# Mutations in a minibinder against a multiubiquitin domain-containing protein

The target is a multiubiquitin domain-containing protein from the Burkholderia cepacia complex.

Target sequence: MNQTGTEAAETLRPEQHKVYVNTEEKIVEGKFLAFQEVVKLAFPDGPFGDRIVYSVLYHYEHETQEYTLDKGQKVEVRNGMVFDVDNADRS

Starting binder sequence: SLERLAESPRFRGLRFAARRARREAERRRREGEPPPTERERRLKGMVVENSRRIARHYGIDPSELERVIEEARGDPMDLYRRLLELVARNQ

Predicted starting complex, target first:
Amino acid sequence: MNQTGTEAAETLRPEQHKVYVNTEEKIVEGKFLAFQEVVKLAFPDGPFGDRIVYSVLYHYEHETQEYTLDKGQKVEVRNGMVFDVDNADRS
Amino acid sequence: SLERLAESPRFRGLRFAARRARREAERRRREGEPPPTERERRLKGMVVENSRRIARHYGIDPSELERVIEEARGDPMDLYRRLLELVARNQ
Repeated sequence: MNQTGTEAAETLRPEQHKVYVNTEEKIVEGKFLAFQEVVKLAFPDGPFGDRIVYSVLYHYEHETQEYTLDKGQKVEVRNGMVFDVDNADRS
Repeated sequence: SLERLAESPRFRGLRFAARRARREAERRRREGEPPPTERERRLKGMVVENSRRIARHYGIDPSELERVIEEARGDPMDLYRRLLELVARNQ
């Protein structure tokens, strides 16, 4: 507890994480992000619905491996995660 | 510096998106598919849109960004490199 005054560069509370969605910085709470939550961060106004298809890819800070987050799944949140969300239902 | 920007989450995200688009174009060529495939077009579009978001974040003149997009001639890794250099010059 030597720096209880919180360094100026560290503004997050416990369970808050800084992530990036389509290059926009987002502050999220909780240990997990569900597929639909990530989609809503990227596209707050939708469109949404059973016929609307989104693709969610992500990678961790300082890693080169890419991962897919599938519909109905969730991922453990880490600071610096980068999400790419695309509406794959376009033809 | 260029190195610091390249390691930022926004530019890391752009680089991943650009590499993904290039890999799809390479796969398309190997498999003899006519260009551009729907996936290739979508992935390249993500790189362009993310480039616009990054440019806006760093206060880059929109007309200057559009010139950079044109100069890259649809090469997503070239767009990444040109934007990185443009932002570095304006910091």

All structures and changes in binding described here are computed, not measured experimentally.

## Contacts along binder helices 2 and 3

The first mutant combines E38->D and M46->L in helix 3, where E38 rests against target S91 and M46 against target D86. The pair is predicted to be harmless but brings no gain, so the starting design remains the current lead. D38 has no lasting partner, and L46 lies against target N22, suggesting that neither original contact is essential.

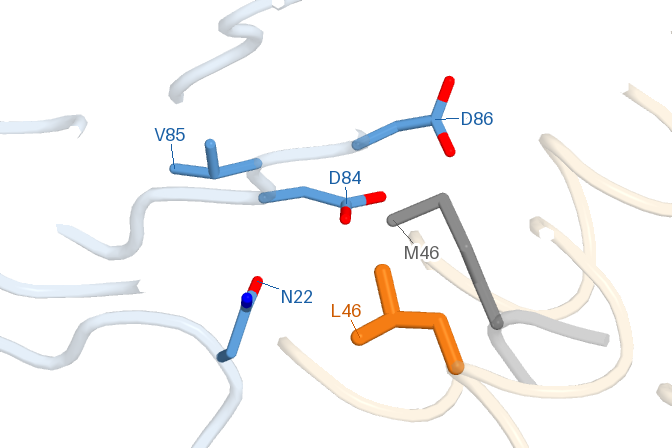
M46->L, with the old side chain in gray, the new one in orange, and target N22, D84, V85 and D86 in blue. Dashes in these pictures mark polar contacts in a single prediction; the text follows the consensus of the predictions, so the two can differ.

R20->Q and E38->F replace a helix 2 arginine, which touches target L57 and forms a salt bridge with D84, and the glutamate beside target S91. Together they are expected to reduce affinity sharply. The binder can no longer be placed reliably. Losing a positive charge opposite D84 is a plausible cause, although F38 may share the blame.

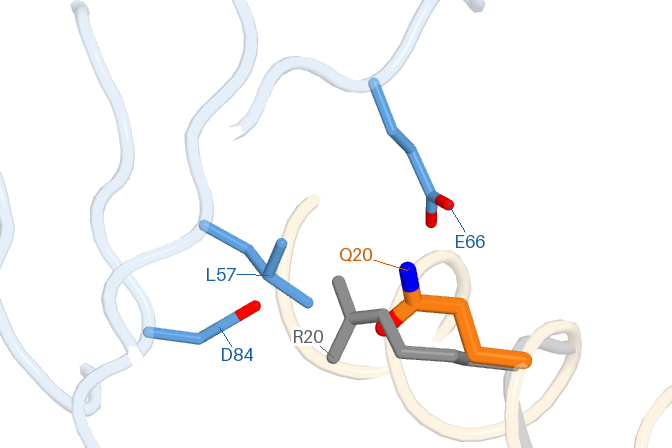
R20->Q, superimposed on the current lead's pose, with target L57, E66 and D84.

P9->F alters a helix 2 proline that sits against the ring of target Y20. The mutation is predicted to destabilize the complex severely, and no well-defined binding mode emerges. Phenylalanine may be too bulky here, or proline's constrained backbone may help position the helix.

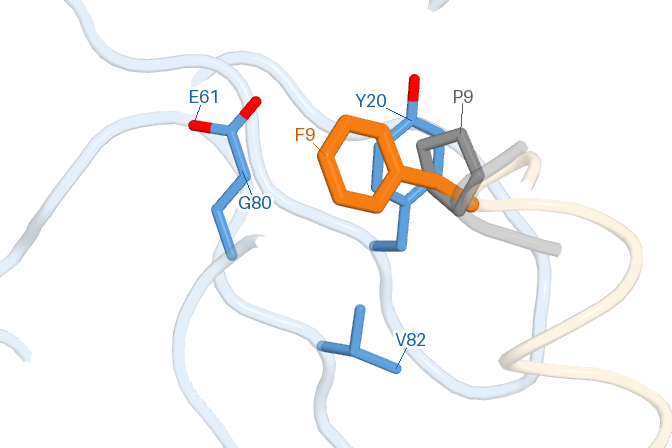
P9->F beside target Y20, E61 and V82.

The next mutant carries R12->V and R53->K. In helix 2, R12 contacts target H62 and hydrogen bonds to the backbone of E63, while R53 in helix 3 meets target E24. This combination is predicted to be very harmful, leaving the binder's position uncertain. A valine side chain cannot supply the hydrogen bond, but its effect cannot be separated from that of K53.

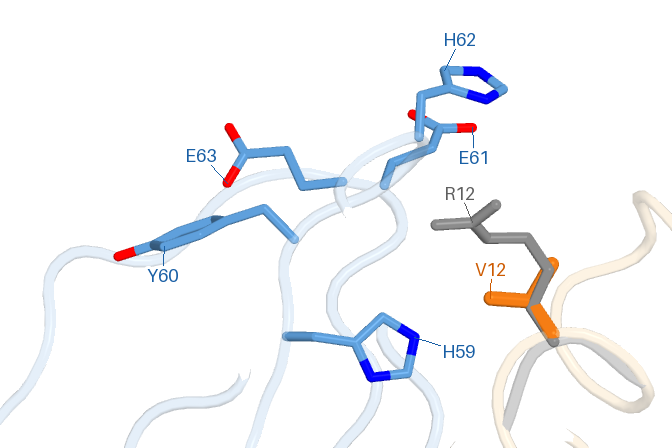
R12->V, overlaid on the current lead's pose, with target H59 through E63.

P9->M and R42->N change the proline at target Y20 and a helix 3 arginine that pairs with target D86 and leans on A88. Affinity is expected to fall. M9 reaches target Y20, E61 and V82, whereas N42 only grazes target N87. Binder R20 picks up a salt bridge to D86, but the added contacts apparently do not make up for removing the proline, the arginine or both.

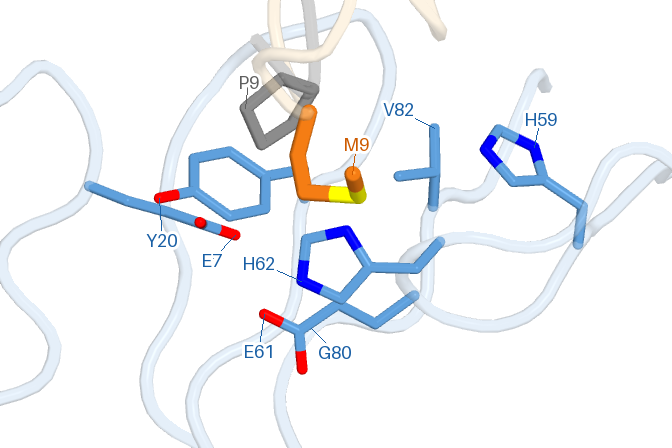
P9->M among target residues including Y20, E61 and V82.

R12->N and R53->A shorten the arginines that reach target H62 and E63 on one side and target E24 on the other. The prediction is a strongly destabilized complex, with no dependable arrangement of the two chains. The reach or charge of either arginine could be what is missing.

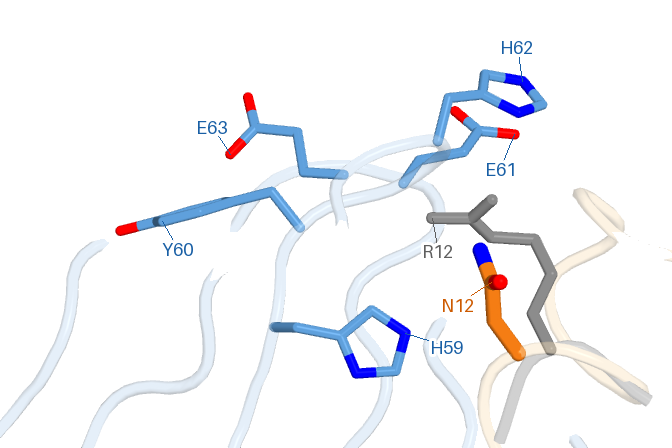
R12->N next to the target segment from H59 to E63.

R10->D reverses the charge of a helix 2 residue that lies along target Y20. A large reduction in affinity is expected, and the binder finds no convincing placement. Aspartate probably cannot cover the aromatic ring as arginine does, and nearby target E25 may repel it.

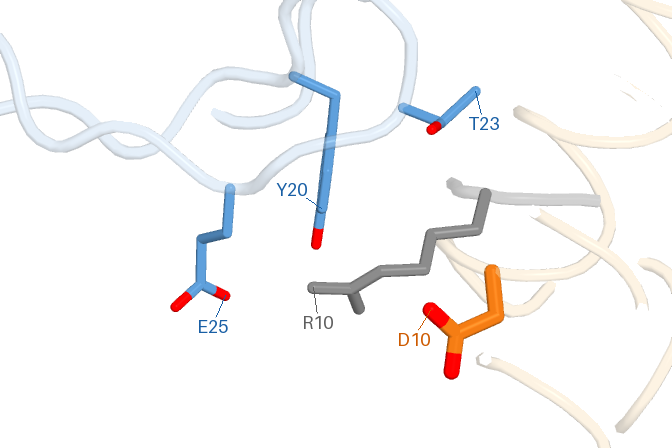
R10->D with target Y20, T23 and E25.

R12->L, made alone, puts a hydrophobic residue where arginine engages target H62 and the E63 backbone. It is predicted to be harmful. L12 just brushes H62 and the hydrogen bond disappears, suggesting that this polar loop is better served by a hydrogen-bonding side chain. The starting design is still the current lead.

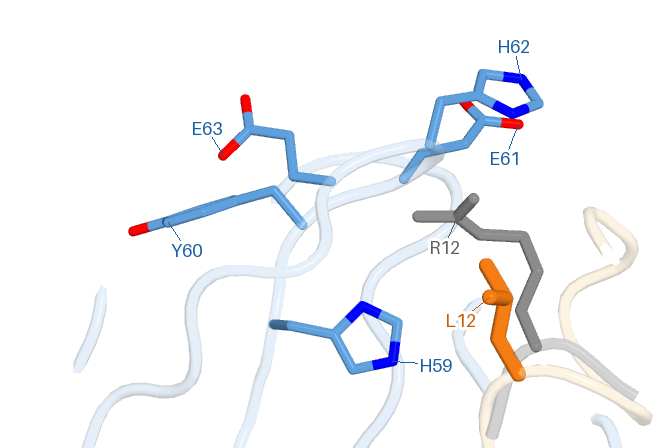
R12->L facing target H59, H62 and E63.

## The target strands bearing D84 and H59

M46->N and S63->R replace the methionine against target D86 and a helix 4 serine with no persistent target contact. This mutant is predicted to stabilize the complex and becomes the current lead. N46 makes only glancing contact with target V85 and D86, binder R63 has no regular partner, and binder R12 gains contact with target H59. These modest changes neither clearly explain the improvement nor show which mutation is responsible.

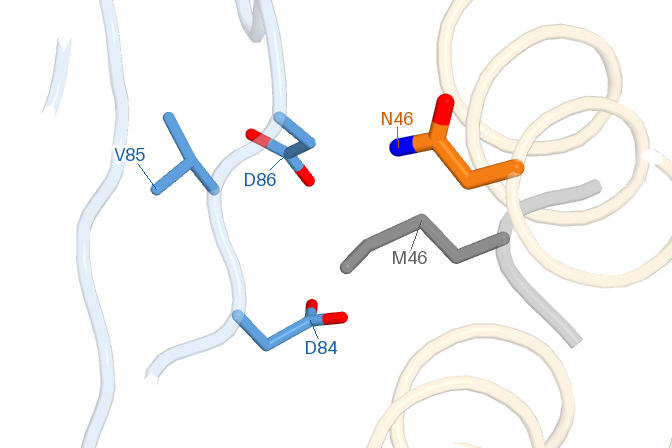
M46->N opposite target D84, V85 and D86.

F16->N removes a helix 2 ring that, in the current lead, covers target L57, Y58, H59, E66 and D84. The change is predicted to be highly harmful. N16 hydrogen bonds to target H59 and E66, while binder R42 leaves target A88 and binder E38 approaches the like-charged target D89. The new hydrogen bonds seem a poor exchange for broad aromatic packing.

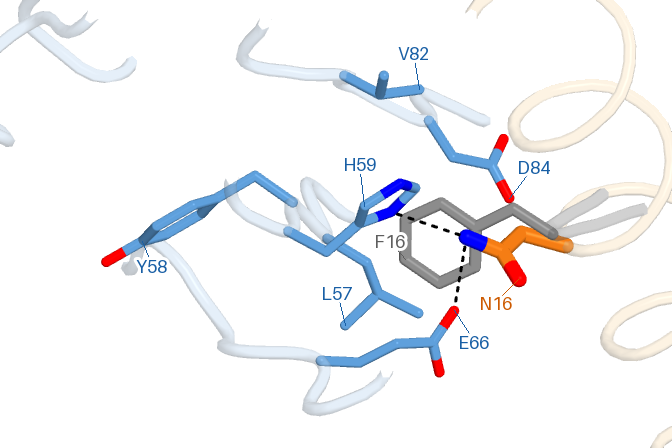
F16->N over target L57, Y58, H59, E66 and D84.

R12->S is paired with N46->R. Beforehand, R12 contacts target H59, H62 and the E63 backbone, and N46 skims target V85 and D86. The pair is expected to enhance affinity, and both mutations join the current lead. S12 hydrogen bonds to target H59. R46 forms salt bridges with target D84 and D86 and hydrogen bonds to N22 and the V85 backbone. Matching this acidic patch with a long, positive side chain is a likely benefit, although neither mutation is tested alone.

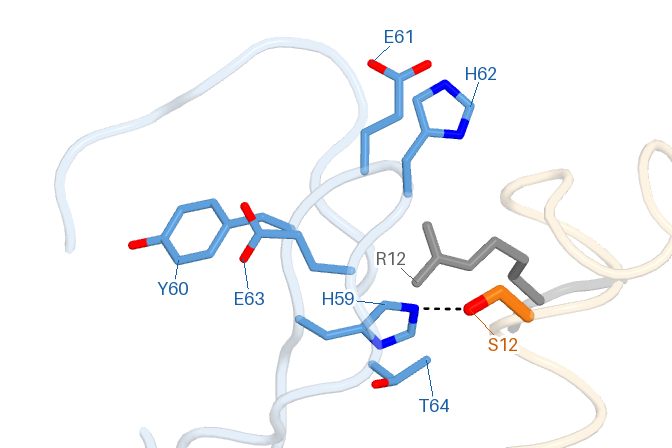
R12->S alongside target H59 through T64.

R20->V and R46->E replace two arginines that pair with target D84. R20 also engages target S55, L57 and the D84 backbone, while R46 also engages target N22, V85 and D86. The mutations are predicted to destabilize the complex greatly, and the binder's orientation becomes unclear. Valine cannot form a salt bridge, and glutamate would face two aspartates, so lost attraction and new repulsion probably combine.

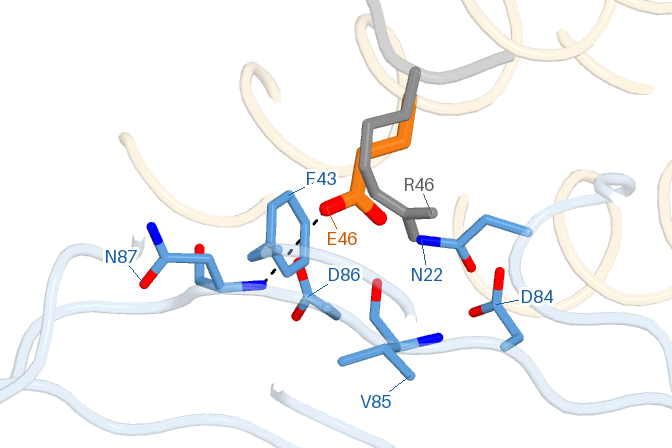
R46->E near target N22, D84, V85 and D86.

F16->Y and R39->K modify the ring lying on target L57, H59, E66 and D84 and a helix 3 arginine without a consistent target partner. Predicted affinity is essentially unchanged, and neither mutation is kept. Y16 sits against target H59, T64 and E66 and hydrogen bonds to the E63 and T64 backbone, while K39 remains unengaged. Retaining the ring appears sufficient here, with no evident benefit from the hydroxyl.

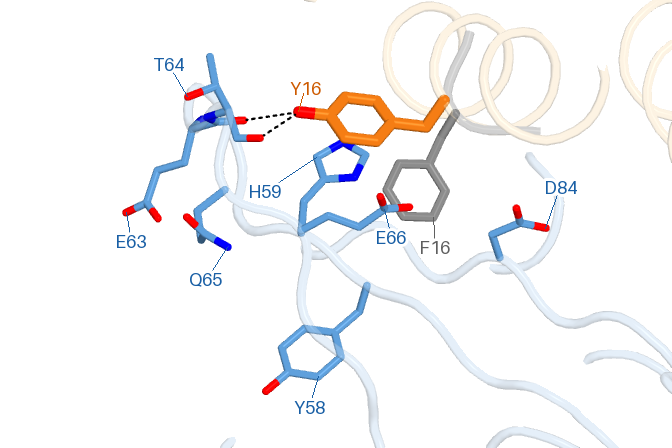
F16->Y with target H59, E63, T64 and E66.

## The target loops around T23 and T64

N50->K lengthens a helix 3 residue that touches target T23 and gives it a positive charge. The mutation is predicted to be helpful and is carried into the current lead. K50 keeps the T23 contact and adds a salt bridge to target D84. Elsewhere, binder R20 trades its hydrogen bond to target S55 for a salt bridge with E66, and binder R53 loses its pairing with target E24. The gain probably reflects better charge matching around D84.

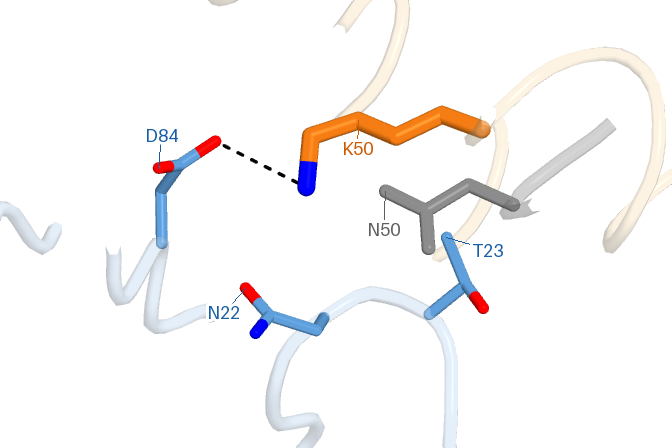
N50->K beside target N22, T23 and D84.

R10->M and R46->H exchange the arginine that contacts target Y20 and the T23 backbone and the one that links target N22, D84, V85 and D86. Affinity is expected to drop steeply. M10 scarcely reaches T23, and H46 retains only packing against D86. Binder R42 also loses its hydrogen bond to the target N87 backbone, and binder I54 parts from T23. Both replacements are shorter and largely uncharged, so either could account for the loss.

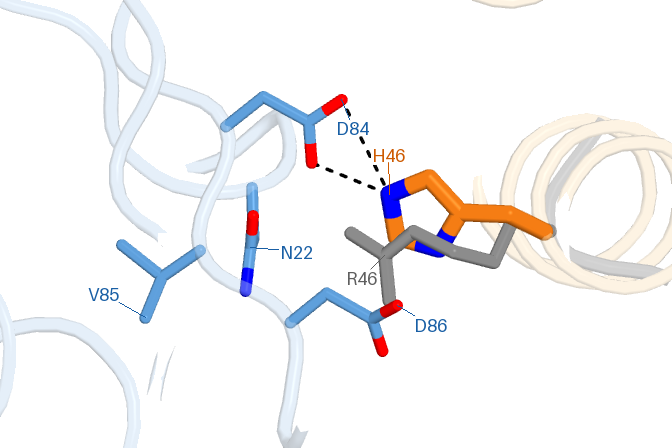
R46->H with target N22, D84, V85 and D86.

S12->N and F16->Y alter the serine bonded to target H59 and the ring resting on target H59, T64 and E66. The combination is predicted to be very harmful. N12 makes only faint contact with target H59 and H62, Y16 repeats its earlier contacts, and binder R20 no longer packs against target E66. Because tyrosine is tolerated in an earlier mutant, suspicion falls on N12 or on the pairing, though the backgrounds differ.

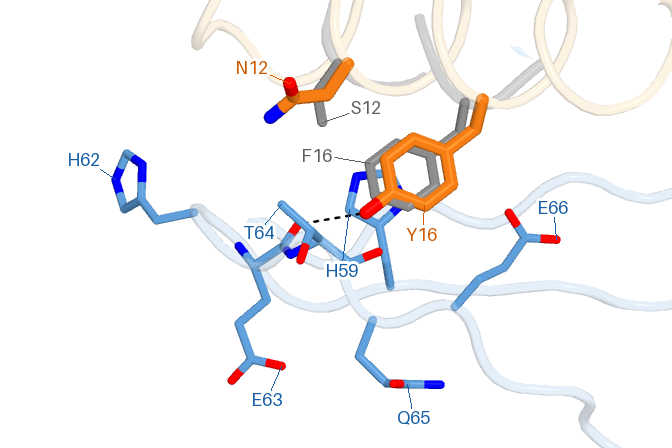
F16->Y and S12->N with target H59 and the loop from H62 to E66.

E7->Y changes a binder helix 1 residue at the fringe of target H62, and F16->N removes the ring from target H59, T64 and E66. This mutant is predicted to destabilize the complex substantially. Y7 stays marginal, near H62 and T64, while N16 hydrogen bonds to H59 and touches E66. Binder R46 loses its bonds to target N22 and D84, although binder K50 takes up N22. The result is consistent with the cost of F16->N alone.

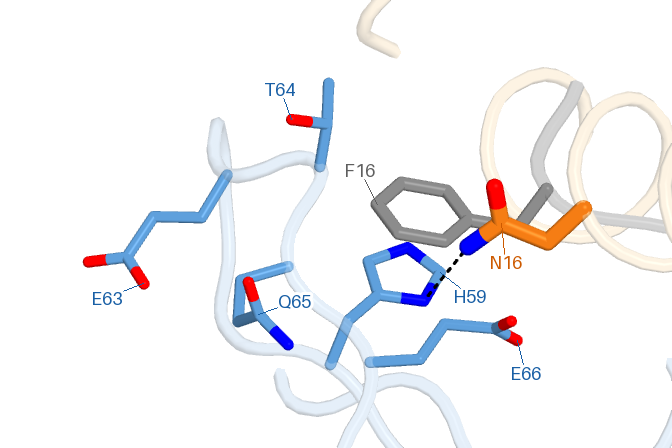
F16->N near target H59, T64 and E66.

P9->W and F16->L enlarge the residue on target Y20 and shrink the one on target H59, T64 and E66. They are expected to reduce affinity greatly, so the current lead stands. The binder shifts, with W9 against target Y20, T23 and E24 and L16 against target H59, E66 and D84. Binder R10 loses both Y20 and T23. Tryptophan may crowd it out, though the missing ring at position 16 could also contribute.

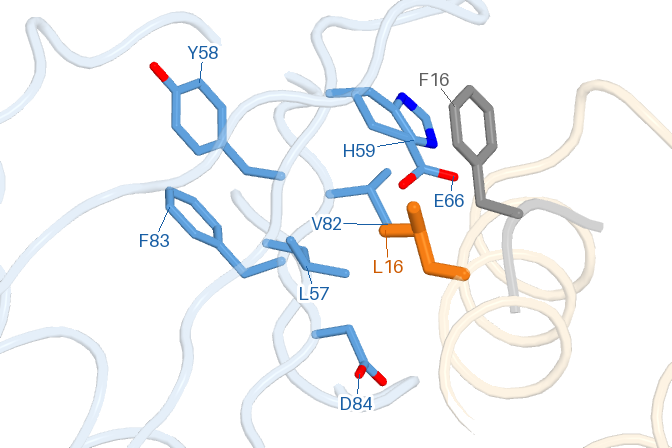
F16->L among target L57, H59, E66 and D84.

## The interface as a whole

The best design is the lead obtained with N50->K, and it is predicted to form a far more stable complex than the starting binder. Its net mutations are R12->S, M46->R, N50->K and S63->R.

Final binder sequence: SLERLAESPRFSGLRFAARRARREAERRRREGEPPPTERERRLKGRVVEKSRRIARHYGIDPRELERVIEEARGDPMDLYRRLLELVARNQ

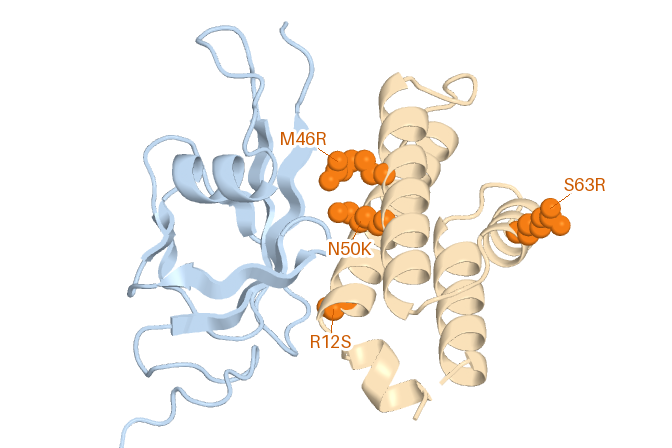
The final complex, with the target in pale blue, the binder in pale orange and side chains that differ from the start as orange spheres.

The predictions favor long, positive side chains facing the target's acidic surface. Binder R20, R46 and K50 converge on target D84, binder R42 and R46 pair with target D86, and binder R20 and R23 pair with target E66. Among these, only K50 has its benefit isolated by a single mutation.

Around this charged center, the predictions favor an aromatic ring at binder position 16, over target H59 and E66, and proline at 9 with arginine at 10 against target Y20. Binder position 12 appears to need a well-placed hydrogen bond, from arginine or, alongside R46, from serine. Binder R53 and I54 complete the contact with target N22 and T23, whereas binder R63 has no evident interface role.

The predictions disfavor acidic residues at binder position 10, leucine at 12 and asparagine at 16. Combined mutations also argue, less directly, against asparagine at 12, large side chains at 9, and removing or reversing the positive charges at 20, 42 and 46.